The target is a UspA domain-containing protein from Desulfatiglans.

Target sequence: MLHRILVIFENRKVHRPAVVYARELALRMDAEVTFLMIAEMAFAGTSLLGSNRHRIRRIEEEMGAVLGAFAADFLKDGISAGVALRVGDAAQELLKFLAERPPFQTVLWGSSAALPESGPGRRAHWIIRVAGNLECPLMAVAGRSASAQPAGKTETT

Starting binder sequence: MSIIFEDDEEFIKAIEKIFEDFRKAREAIRKGLKKKRLGIKTLKFIFPDDDDEFEVTVYTLESDE

A model of the two together, with the target as the first chain:
């Protein structure tokens, strides 16, 4: 049976221990991986779609390169991996993304060591709000980036 | 609740059980046999190659107890 793992990132936040865990999980479960970045557009408080277009394009290009590098590294390890980028309301974009595809066995939070507790306006963060509606378990990885060889390369610093 | 694994086989079994328990709970909820309840598990796993430890929090569906 082929397992499917989704790793999600919010904006440009990458928590590298989650990516390392995803590799180890996929190898052991014989799984394929999809890296999804969701760039939230709804929120600068000033909703100017046109004025944000170039900023969003930059984010998509930068994160596309980062996620593409992760997928390439996974392919070198024999793990089928793909990349997707979405812009919009993060909860809605995630649920749409999931509805368009065969089911994932789990979703990994790729942007921080724990699920963020608060979102804008002190509401529960959208990932917490959507967790009960997912068709599969959600995982957050509080990895110790320090194996015996320190490897903190991304901006988890 | 925390579960610590130092063996790949135990880790794989625990992950597969989490997936299967989720599927069963979701099916029971869909059939109206159980109330939806979100649960949390914590797993610790040490990968043999580098002694690195991962603490993984799993948000899943659980029985009412």

All structures and binding effects described here were predicted by computation, and none was measured.

Round 1 changed binder Phe11 to Tyr, Phe22 to His, Asp52 to Phe and Phe54 to Val, and scoring suggested better binding to the target. In the binder's helix, Tyr11 gave up packing against target Leu25 and Arg28 but hydrogen-bonded to Tyr21. His22 kept contact with target Cys136 and Pro137 and added hydrogen bonds to the backbone of Leu134 and Cys136. Phenylalanine's side chain can make none of these bonds.

In the binder's third strand, Asp52 had only grazed the target, whereas Phe52 lay against target Pro17, Val20, Tyr21, Gly143 and Arg144. It took over much of the surface Phe54 had covered, leaving the smaller Val54 on Tyr21 and Val141. All four edits were carried forward in the new incumbent.

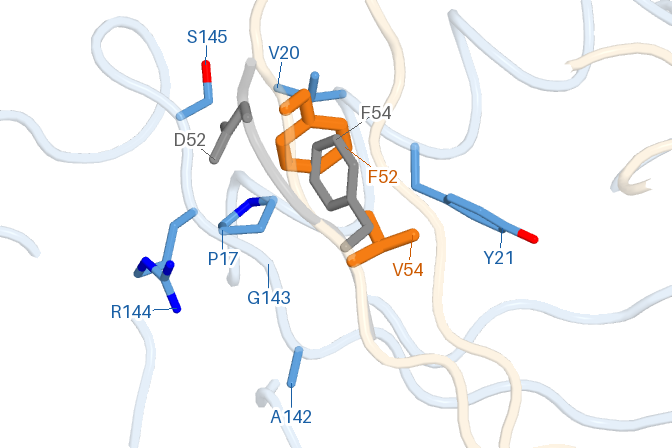
Phe54 to Val and Asp52 to Phe near target Pro17, Val20, Tyr21 and Arg144, with old side chains gray, new ones orange and target residues blue. Each close-up shows one of several predicted models, with close polar atoms joined by dashes; the discussion ignores those that don't recur across predictions.

In round 2, modeling suggested that with Phe19 to Met, Lys35 to Pro and Thr57 to Tyr, the binder lost affinity. Phe19 had reached from the helix to target His3, Met29, Gln105, Thr106, Pro137 and Met139, while Met19 touched only Met29, Gln105 and Pro137. Tyr57 kept the backbone bond to target Ala140 and added packing. Loop position 35 made no lasting contact, but neighboring Lys36 lost its hydrogen bond to target Asn133, perhaps because proline constrained the loop.

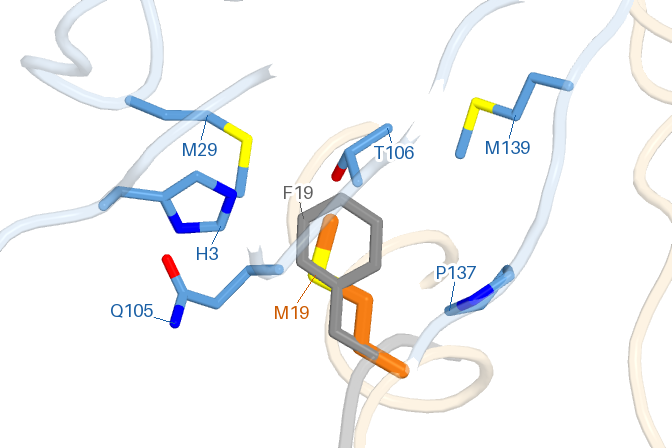
Phe19 to Met among target His3, Met29, Gln105 and Pro137.

Round 3 assessed Phe19 to Met, Asp49 to Gly and Thr57 to Tyr, and the binder was predicted to underperform the incumbent. Met19 reached only target His3, Gln105 and Pro137, and binder Ile15 and Glu16 came away from target Met29. Tyr57 packed against target Ala114 and Ala142, and loop position 49 stayed clear of the interface. Looser helix packing may have been the cost.

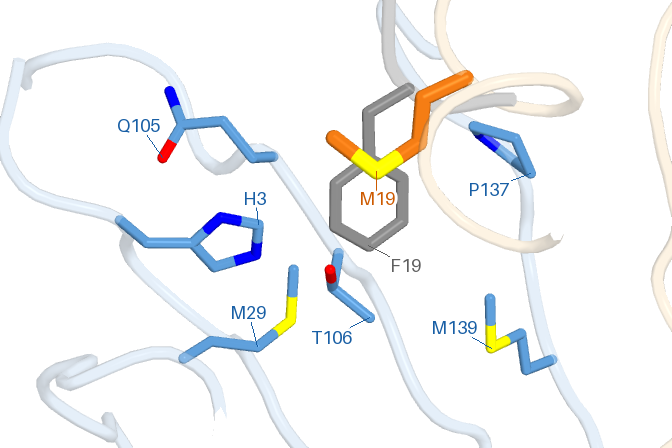
Phe19 to Met beside target His3, Gln105, Thr106 and Pro137.

In round 4, scoring Phe47 to Ala, Glu53 to Arg, Glu55 to Met and Leu61 to Lys suggested far poorer binding. The complex could not be modeled reliably, so only the old contacts offer clues. Phe47, in the second strand, had covered target Tyr21, Glu24 and Arg28, a span beyond alanine's reach. Glu53 had formed a salt bridge with target Arg144, which another arginine would tend to repel. Glu55 had paired with the backbone of target Ala142, and Leu61 had rested on Gly132.

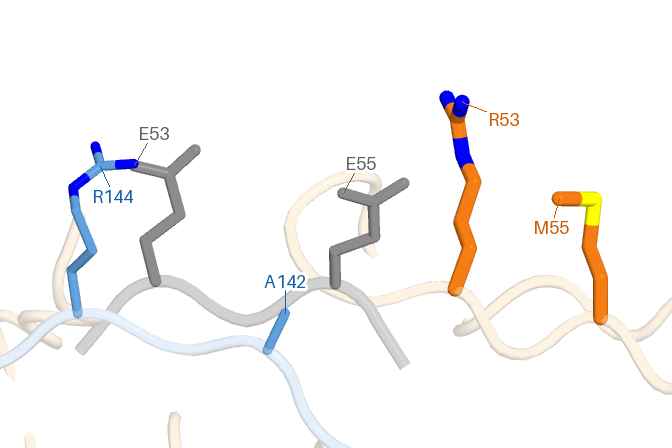
Glu53 to Arg and Glu55 to Met near target Ala142 and Arg144, with the variant laid onto the earlier pose.

Upon Tyr11 to Phe, His22 to Phe and Glu53 to Tyr in round 5, the modeled binder lost affinity. The phenylalanines recovered their original packing but gave up the hydrogen bonds to target Tyr21, Leu134 and Cys136. Tyr53 kept the backbone bond to target Arg144 and packed against it, without the salt bridge. Each edit traded a polar interaction for packing, apparently a poor exchange overall.

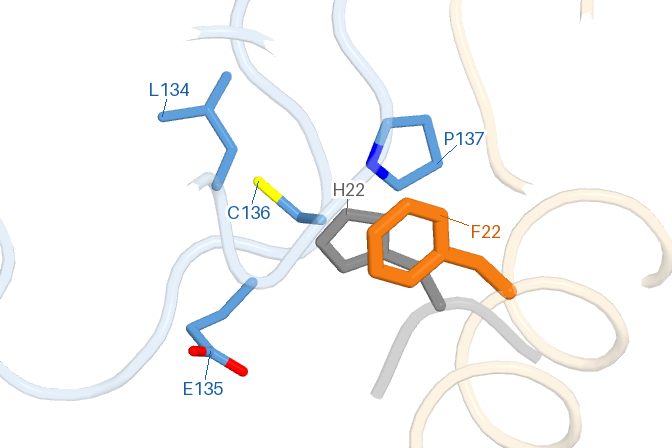
His22 to Phe against target Leu134, Glu135, Cys136 and Pro137.

Round 6 tried Phe19 to Met, Thr57 to Tyr, Val58 to Ser and Tyr59 to Asn, which together fell behind the incumbent in the prediction. The incumbent's third strand ran along a target strand, pairing binder positions 53, 55, 57 and 59 with target Arg144, Ala142, Ala140 and Leu138 through backbone hydrogen bonds. Here Tyr57 took Tyr59's place on target Leu115 and Leu138, a slip in register of two residues. Ser58 moved from target Met139 to Pro137, Asn59 bonded to the backbone of Gly132, and Met19 touched only Gln105 and Pro137. The hydrophobic leucines may have drawn in the remaining tyrosine.

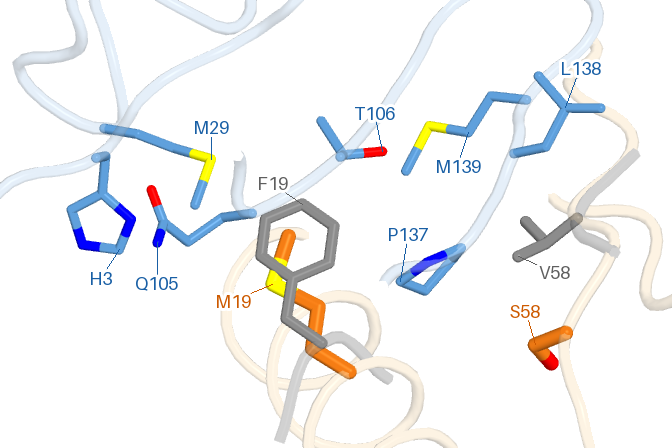
Phe19 to Met and Val58 to Ser near target Gln105, Pro137 and Met139.

In round 7, scoring Tyr11 to Met, Asp49 to Asn and Glu53 to Ala suggested poorer binding. Met11 packed against target Leu25 and Arg28 but left Tyr21. Ala53 lost both the salt bridge and the backbone bond to target Arg144, and Asn49 made no stable contact. As in round 5, polar links from positions 11 and 53 vanished together, so their contributions could not be separated.

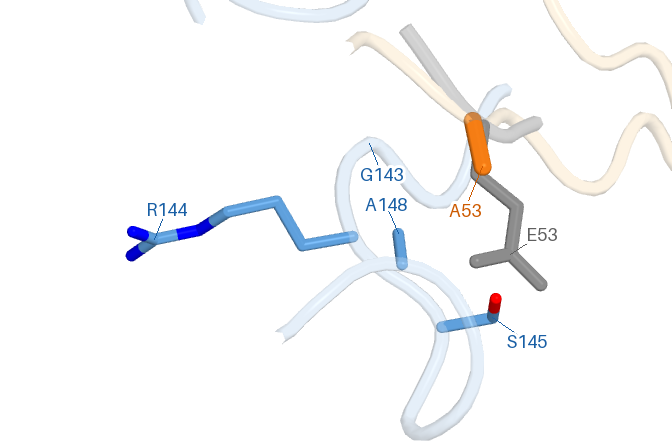
Glu53 to Ala near target Gly143, Arg144 and Ser145.

Round 8 introduced Phe19 to Met, Lys34 to Ile and Asp50 to Ile, and modeling suggested that the binder gained affinity. Asp50, in a loop, had sat close to the similarly negative target Glu24. Ile50 packed against that residue instead, and relief of the repulsion is a plausible explanation. Met19 held target Met29, Gln105, Thr106 and Pro137, while position 34 stayed off the interface. Methionine at 19, previously seen only in losing combinations, was thus at least tolerated. This design became the incumbent, with all three edits.

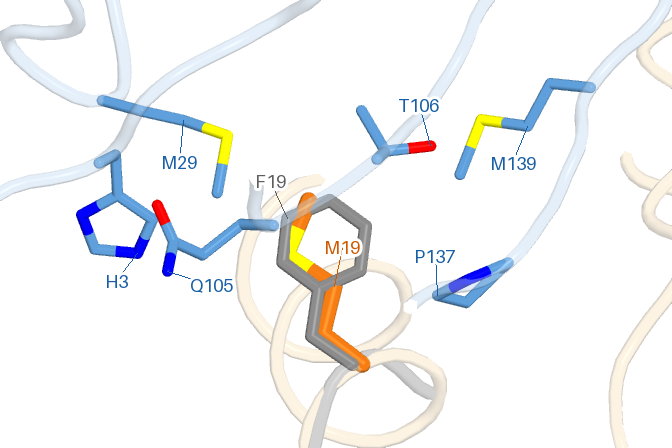
Phe19 to Met among target Met29, Gln105, Thr106 and Pro137.

Assessed in round 9, Ile50 to Val, Thr57 to Tyr, Val58 to Ser and Tyr59 to Gln gave a binder predicted to trail the incumbent. The pose moved, with Tyr57 again on target Leu115 and Leu138, Ser58 on Pro137 and Gln59 bonded to the backbone of Gly132. Val50 met target Arg144 instead of Glu24. Binder Phe47 lost target Tyr21 and Phe52 lost Pro17, showing how far the effects of a slipped strand could spread.

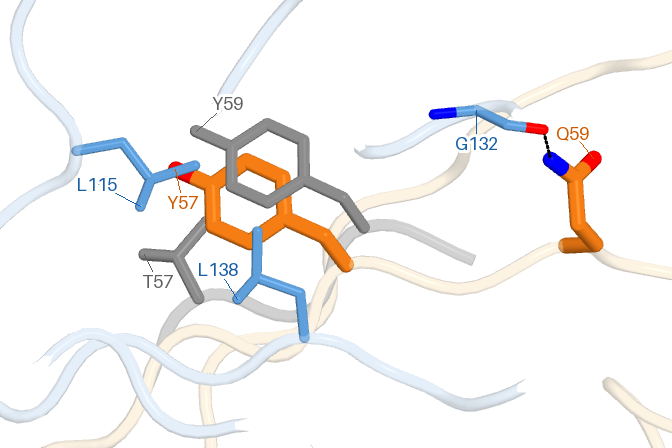
Thr57 to Tyr and Tyr59 to Gln near target Leu115, Gly132 and Leu138, with the old binder laid onto the new pose.

In round 10, scoring Ile15 to Val, Glu16 to Lys and Thr57 to Tyr suggested essentially unchanged binding. The shorter Val15 lost Ile15's packing on target Met29 and Met139, while Lys16 touched Met29 as the glutamate had. Tyr57 stayed in register, bonded to and packed against target Ala140. Small losses and gains may have canceled, and the incumbent was kept.

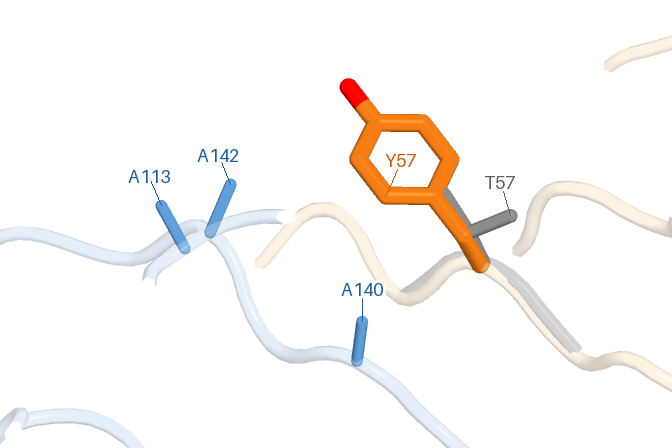
Thr57 to Tyr beside target Ala113, Ala140 and Ala142.

With Glu16 to Lys, Pro48 to Ser and Thr57 to Tyr in round 11, the modeled binder lost a great deal of affinity. Lys16 still touched target Met29, and loop position 48 had no lasting contact before or after. This time, however, Tyr57 moved from target Ala140 to Leu115 and Leu138. Two edits were shared with round 10, which casts suspicion on the lost proline, whose rigidity may have helped position the strand. The rounds also differed at position 15, so this remains uncertain.

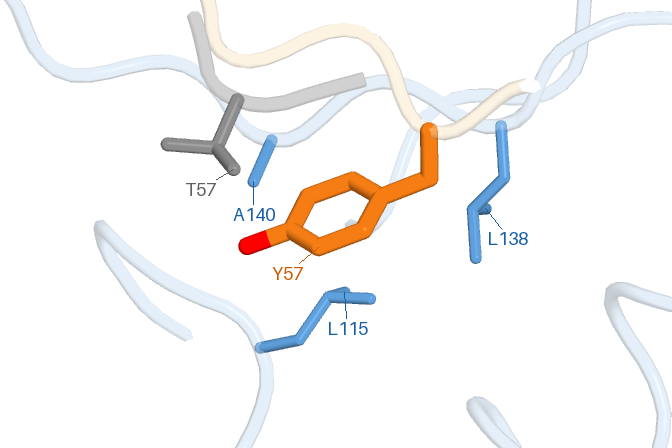
Thr57 to Tyr near target Leu115, Leu138 and Ala140, with the old binder laid onto the new pose.

Round 12 assessed His22 to Phe, Val54 to Phe and Glu55 to Lys, and the prediction placed the binder below the incumbent. Phe22 packed along target Leu134 to Pro137 without histidine's hydrogen bonds. Phe54 reached target Val20, while binder Phe52 lost Val20 and Tyr21, suggesting that the two rings competed for one surface. Lys55 preserved the backbone bond to target Ala142.

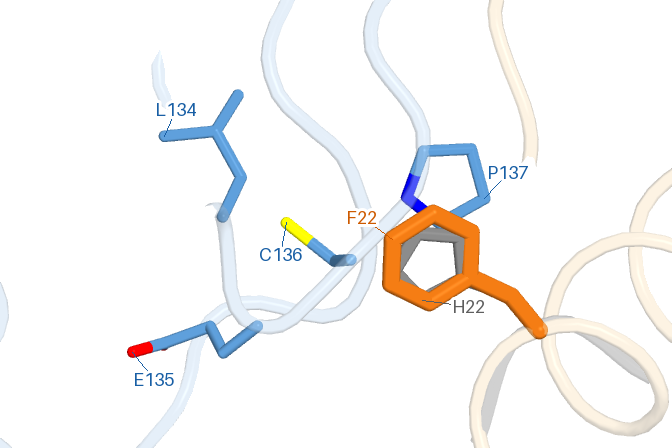
His22 to Phe alongside target Leu134, Glu135, Cys136 and Pro137.

In round 13, scoring Asp8 to Tyr, Lys36 to Gln, Glu55 to Arg and Leu61 to Gln suggested much poorer binding. Tyr8, in the helix, still touched target Arg28 but could not replace the salt bridge. Gln36 lost the hydrogen bond to target Asn133, and Gln61 left Gly132. The binder also moved, pairing Arg55 with target Ala140 instead of Ala142. Losing several anchors at once probably accounted for the large drop.

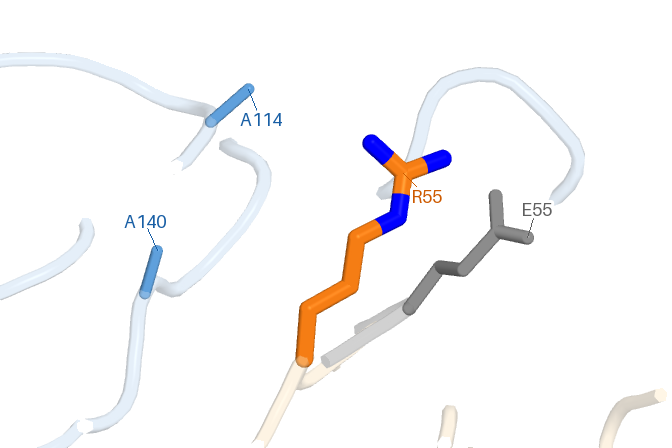
Glu55 to Arg near target Ala114 and Ala140, with the old binder laid onto the new pose.

Round 14 changed Met19 to Ile, Ile50 to Val, Glu55 to Ser and Tyr59 to Asn, and modeling suggested a loss of affinity. Ile19 no longer reached target Met29, and Val50 moved from Glu24 to Ser145. Asn59 gave up target Leu115 and Leu138, and in the shifted pose Ser55 paired with Ala140. The strand therefore slipped even without a tyrosine at 57, consistent with Tyr59 helping to hold the register.

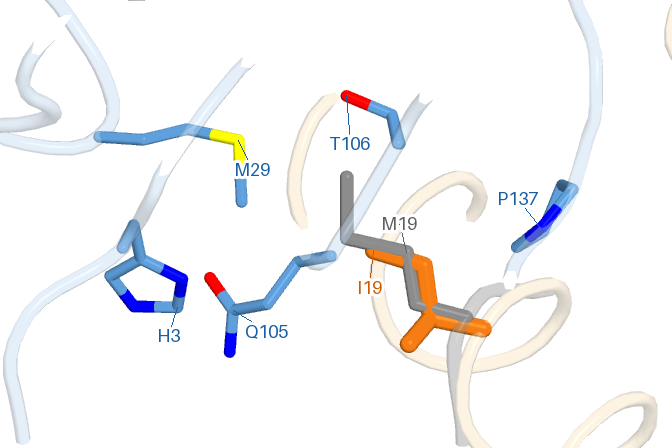
Met19 to Ile among target Met29, Gln105, Thr106 and Pro137.

Round 15 assessed Tyr11 to Phe, Ile46 to Asp, Ile50 to Asp and Phe52 to Tyr, and the binder was expected to underperform the incumbent. Phe11 kept its packing on target Tyr21 without the hydrogen bond, and Asp50 again brought negative charge close to Glu24. Tyr52 bonded to the backbone of target Pro17 but stopped packing on Pro17 and Tyr21. Position 46 stayed off the interface. The one new hydrogen bond apparently did not offset the losses.

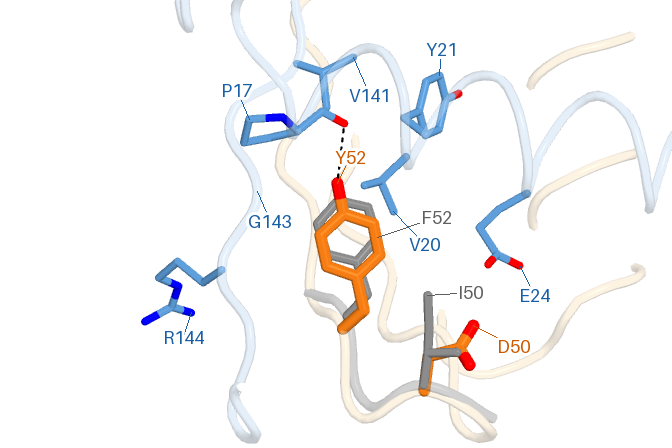
Phe52 to Tyr and Ile50 to Asp near target Pro17, Val20, Tyr21 and Glu24.

In round 16, scoring Asp8 to Glu, Ile50 to Val, Thr57 to Tyr and Tyr59 to Asn suggested weaker binding. Glu8 conserved the salt bridge to target Arg28, but Val50 lost contact with Glu24. The pose shifted, putting Tyr57 on target Leu115 and Leu138 and Asn59 at Gly132, while binder Phe47 came off Tyr21 and Glu24. The slipped strand again seemed the likeliest cause.

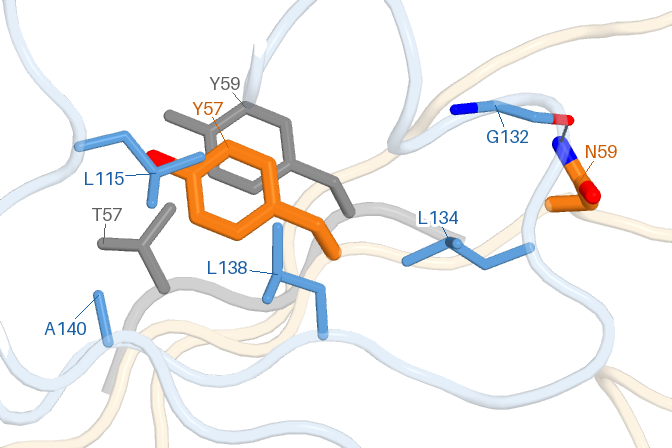
Thr57 to Tyr and Tyr59 to Asn near target Leu115, Gly132 and Leu138, with the old binder laid onto the new pose.

Upon Arg26 to Lys, Leu38 to Phe, Phe47 to Leu and Leu61 to Glu in round 17, predicted affinity fell sharply. Lys26 kept contact with target Glu135 and bonded to the backbone of Gly132, and Phe38 extended its packing from Ala131 to Gly132. But Leu47 retained only target Tyr21, Glu61 left Gly132, and the binder shifted until Glu53 paired with Ala142. As in round 4, a large loss accompanied a smaller residue at 47 and a charge at 61, and either may have mattered.

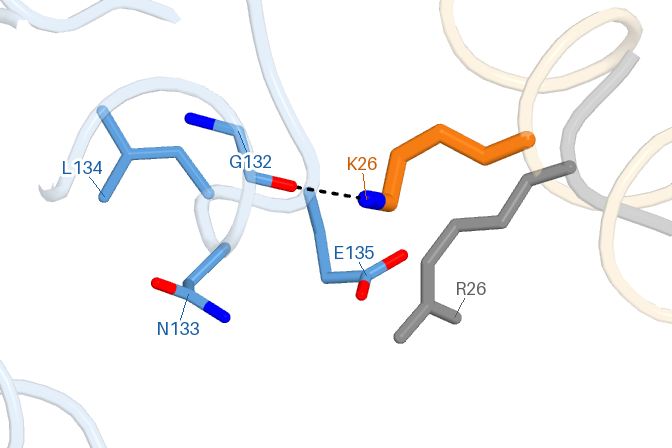
Arg26 to Lys near target Gly132, Asn133 and Glu135, with the old binder laid onto the new pose.

Round 18 assessed Ile12 to Gln, Ile50 to Asn and Val56 to Leu, and the binder fell far below the incumbent in the prediction. Gln12 kept target Met29 but lost Arg28, and Asn50 only brushed Glu24. Leu56 stayed on target Tyr21 while exchanging Met139 for Val141. Binder Ile15, Glu16 and Met19 all lost target Met29, so the bulkier leucine or the polar glutamine may have unseated the helix.

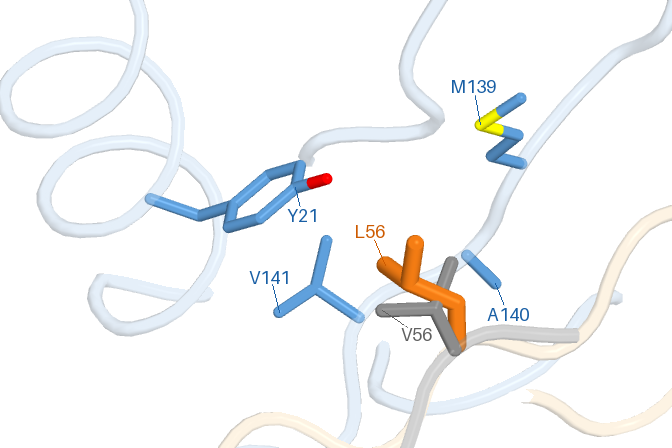
Val56 to Leu among target Tyr21, Met139 and Val141.

The best design overall was that of round 8, carrying Tyr11, Met19, His22, Ile34, Ile50, Phe52 and Val54. Its interface was modeled with confidence, and it was predicted to bind far better than the starting design.

Final binder sequence: MSIIFEDDEEYIKAIEKIMEDHRKAREAIRKGLIKKRLGIKTLKFIFPDIDFEVEVTVYTLESDE

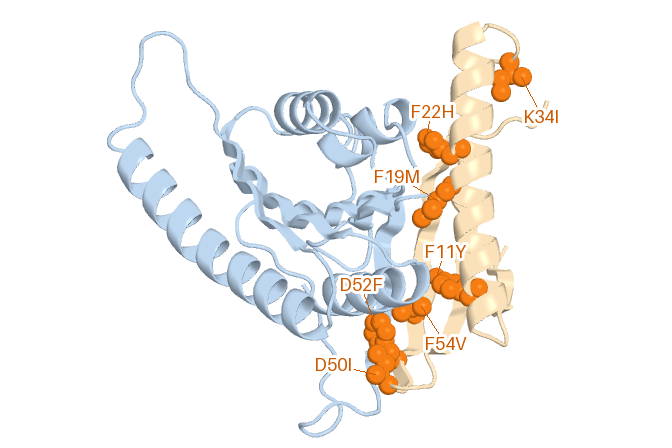
The whole final complex, with the target pale blue, the binder pale orange and side chains that differ from the start as orange spheres.

Because edits always came in groups, the lessons rest on patterns across rounds. The predictions favored a binder strand paired in register with target Leu138 to Ala146. Along it, they favored Phe52 over target Pro17, Val20 and Tyr21, compact valines at 54 and 56, an acid at 53 beside Arg144, Tyr59 on Leu115 and Leu138, and Leu61 on Gly132. Nearby, they favored Phe47 across target Tyr21, Glu24 and Arg28, and isoleucine at 50.

In the helix, the predictions favored an acid at 8 facing target Arg28 and hydrophobic residues at 12, 15 and 19 around Met29. They also favored rings able to hydrogen-bond, with Tyr11 reaching target Tyr21 and His22 reaching the backbone of Leu134 and Cys136. They weighed against negative charge beside target Glu24, large rings at both 52 and 54, a smaller residue at 47, polar replacements for Leu61 and small polar ones for Tyr59. Every variant whose strand slipped out of register was predicted to bind more weakly, whatever new contacts it made.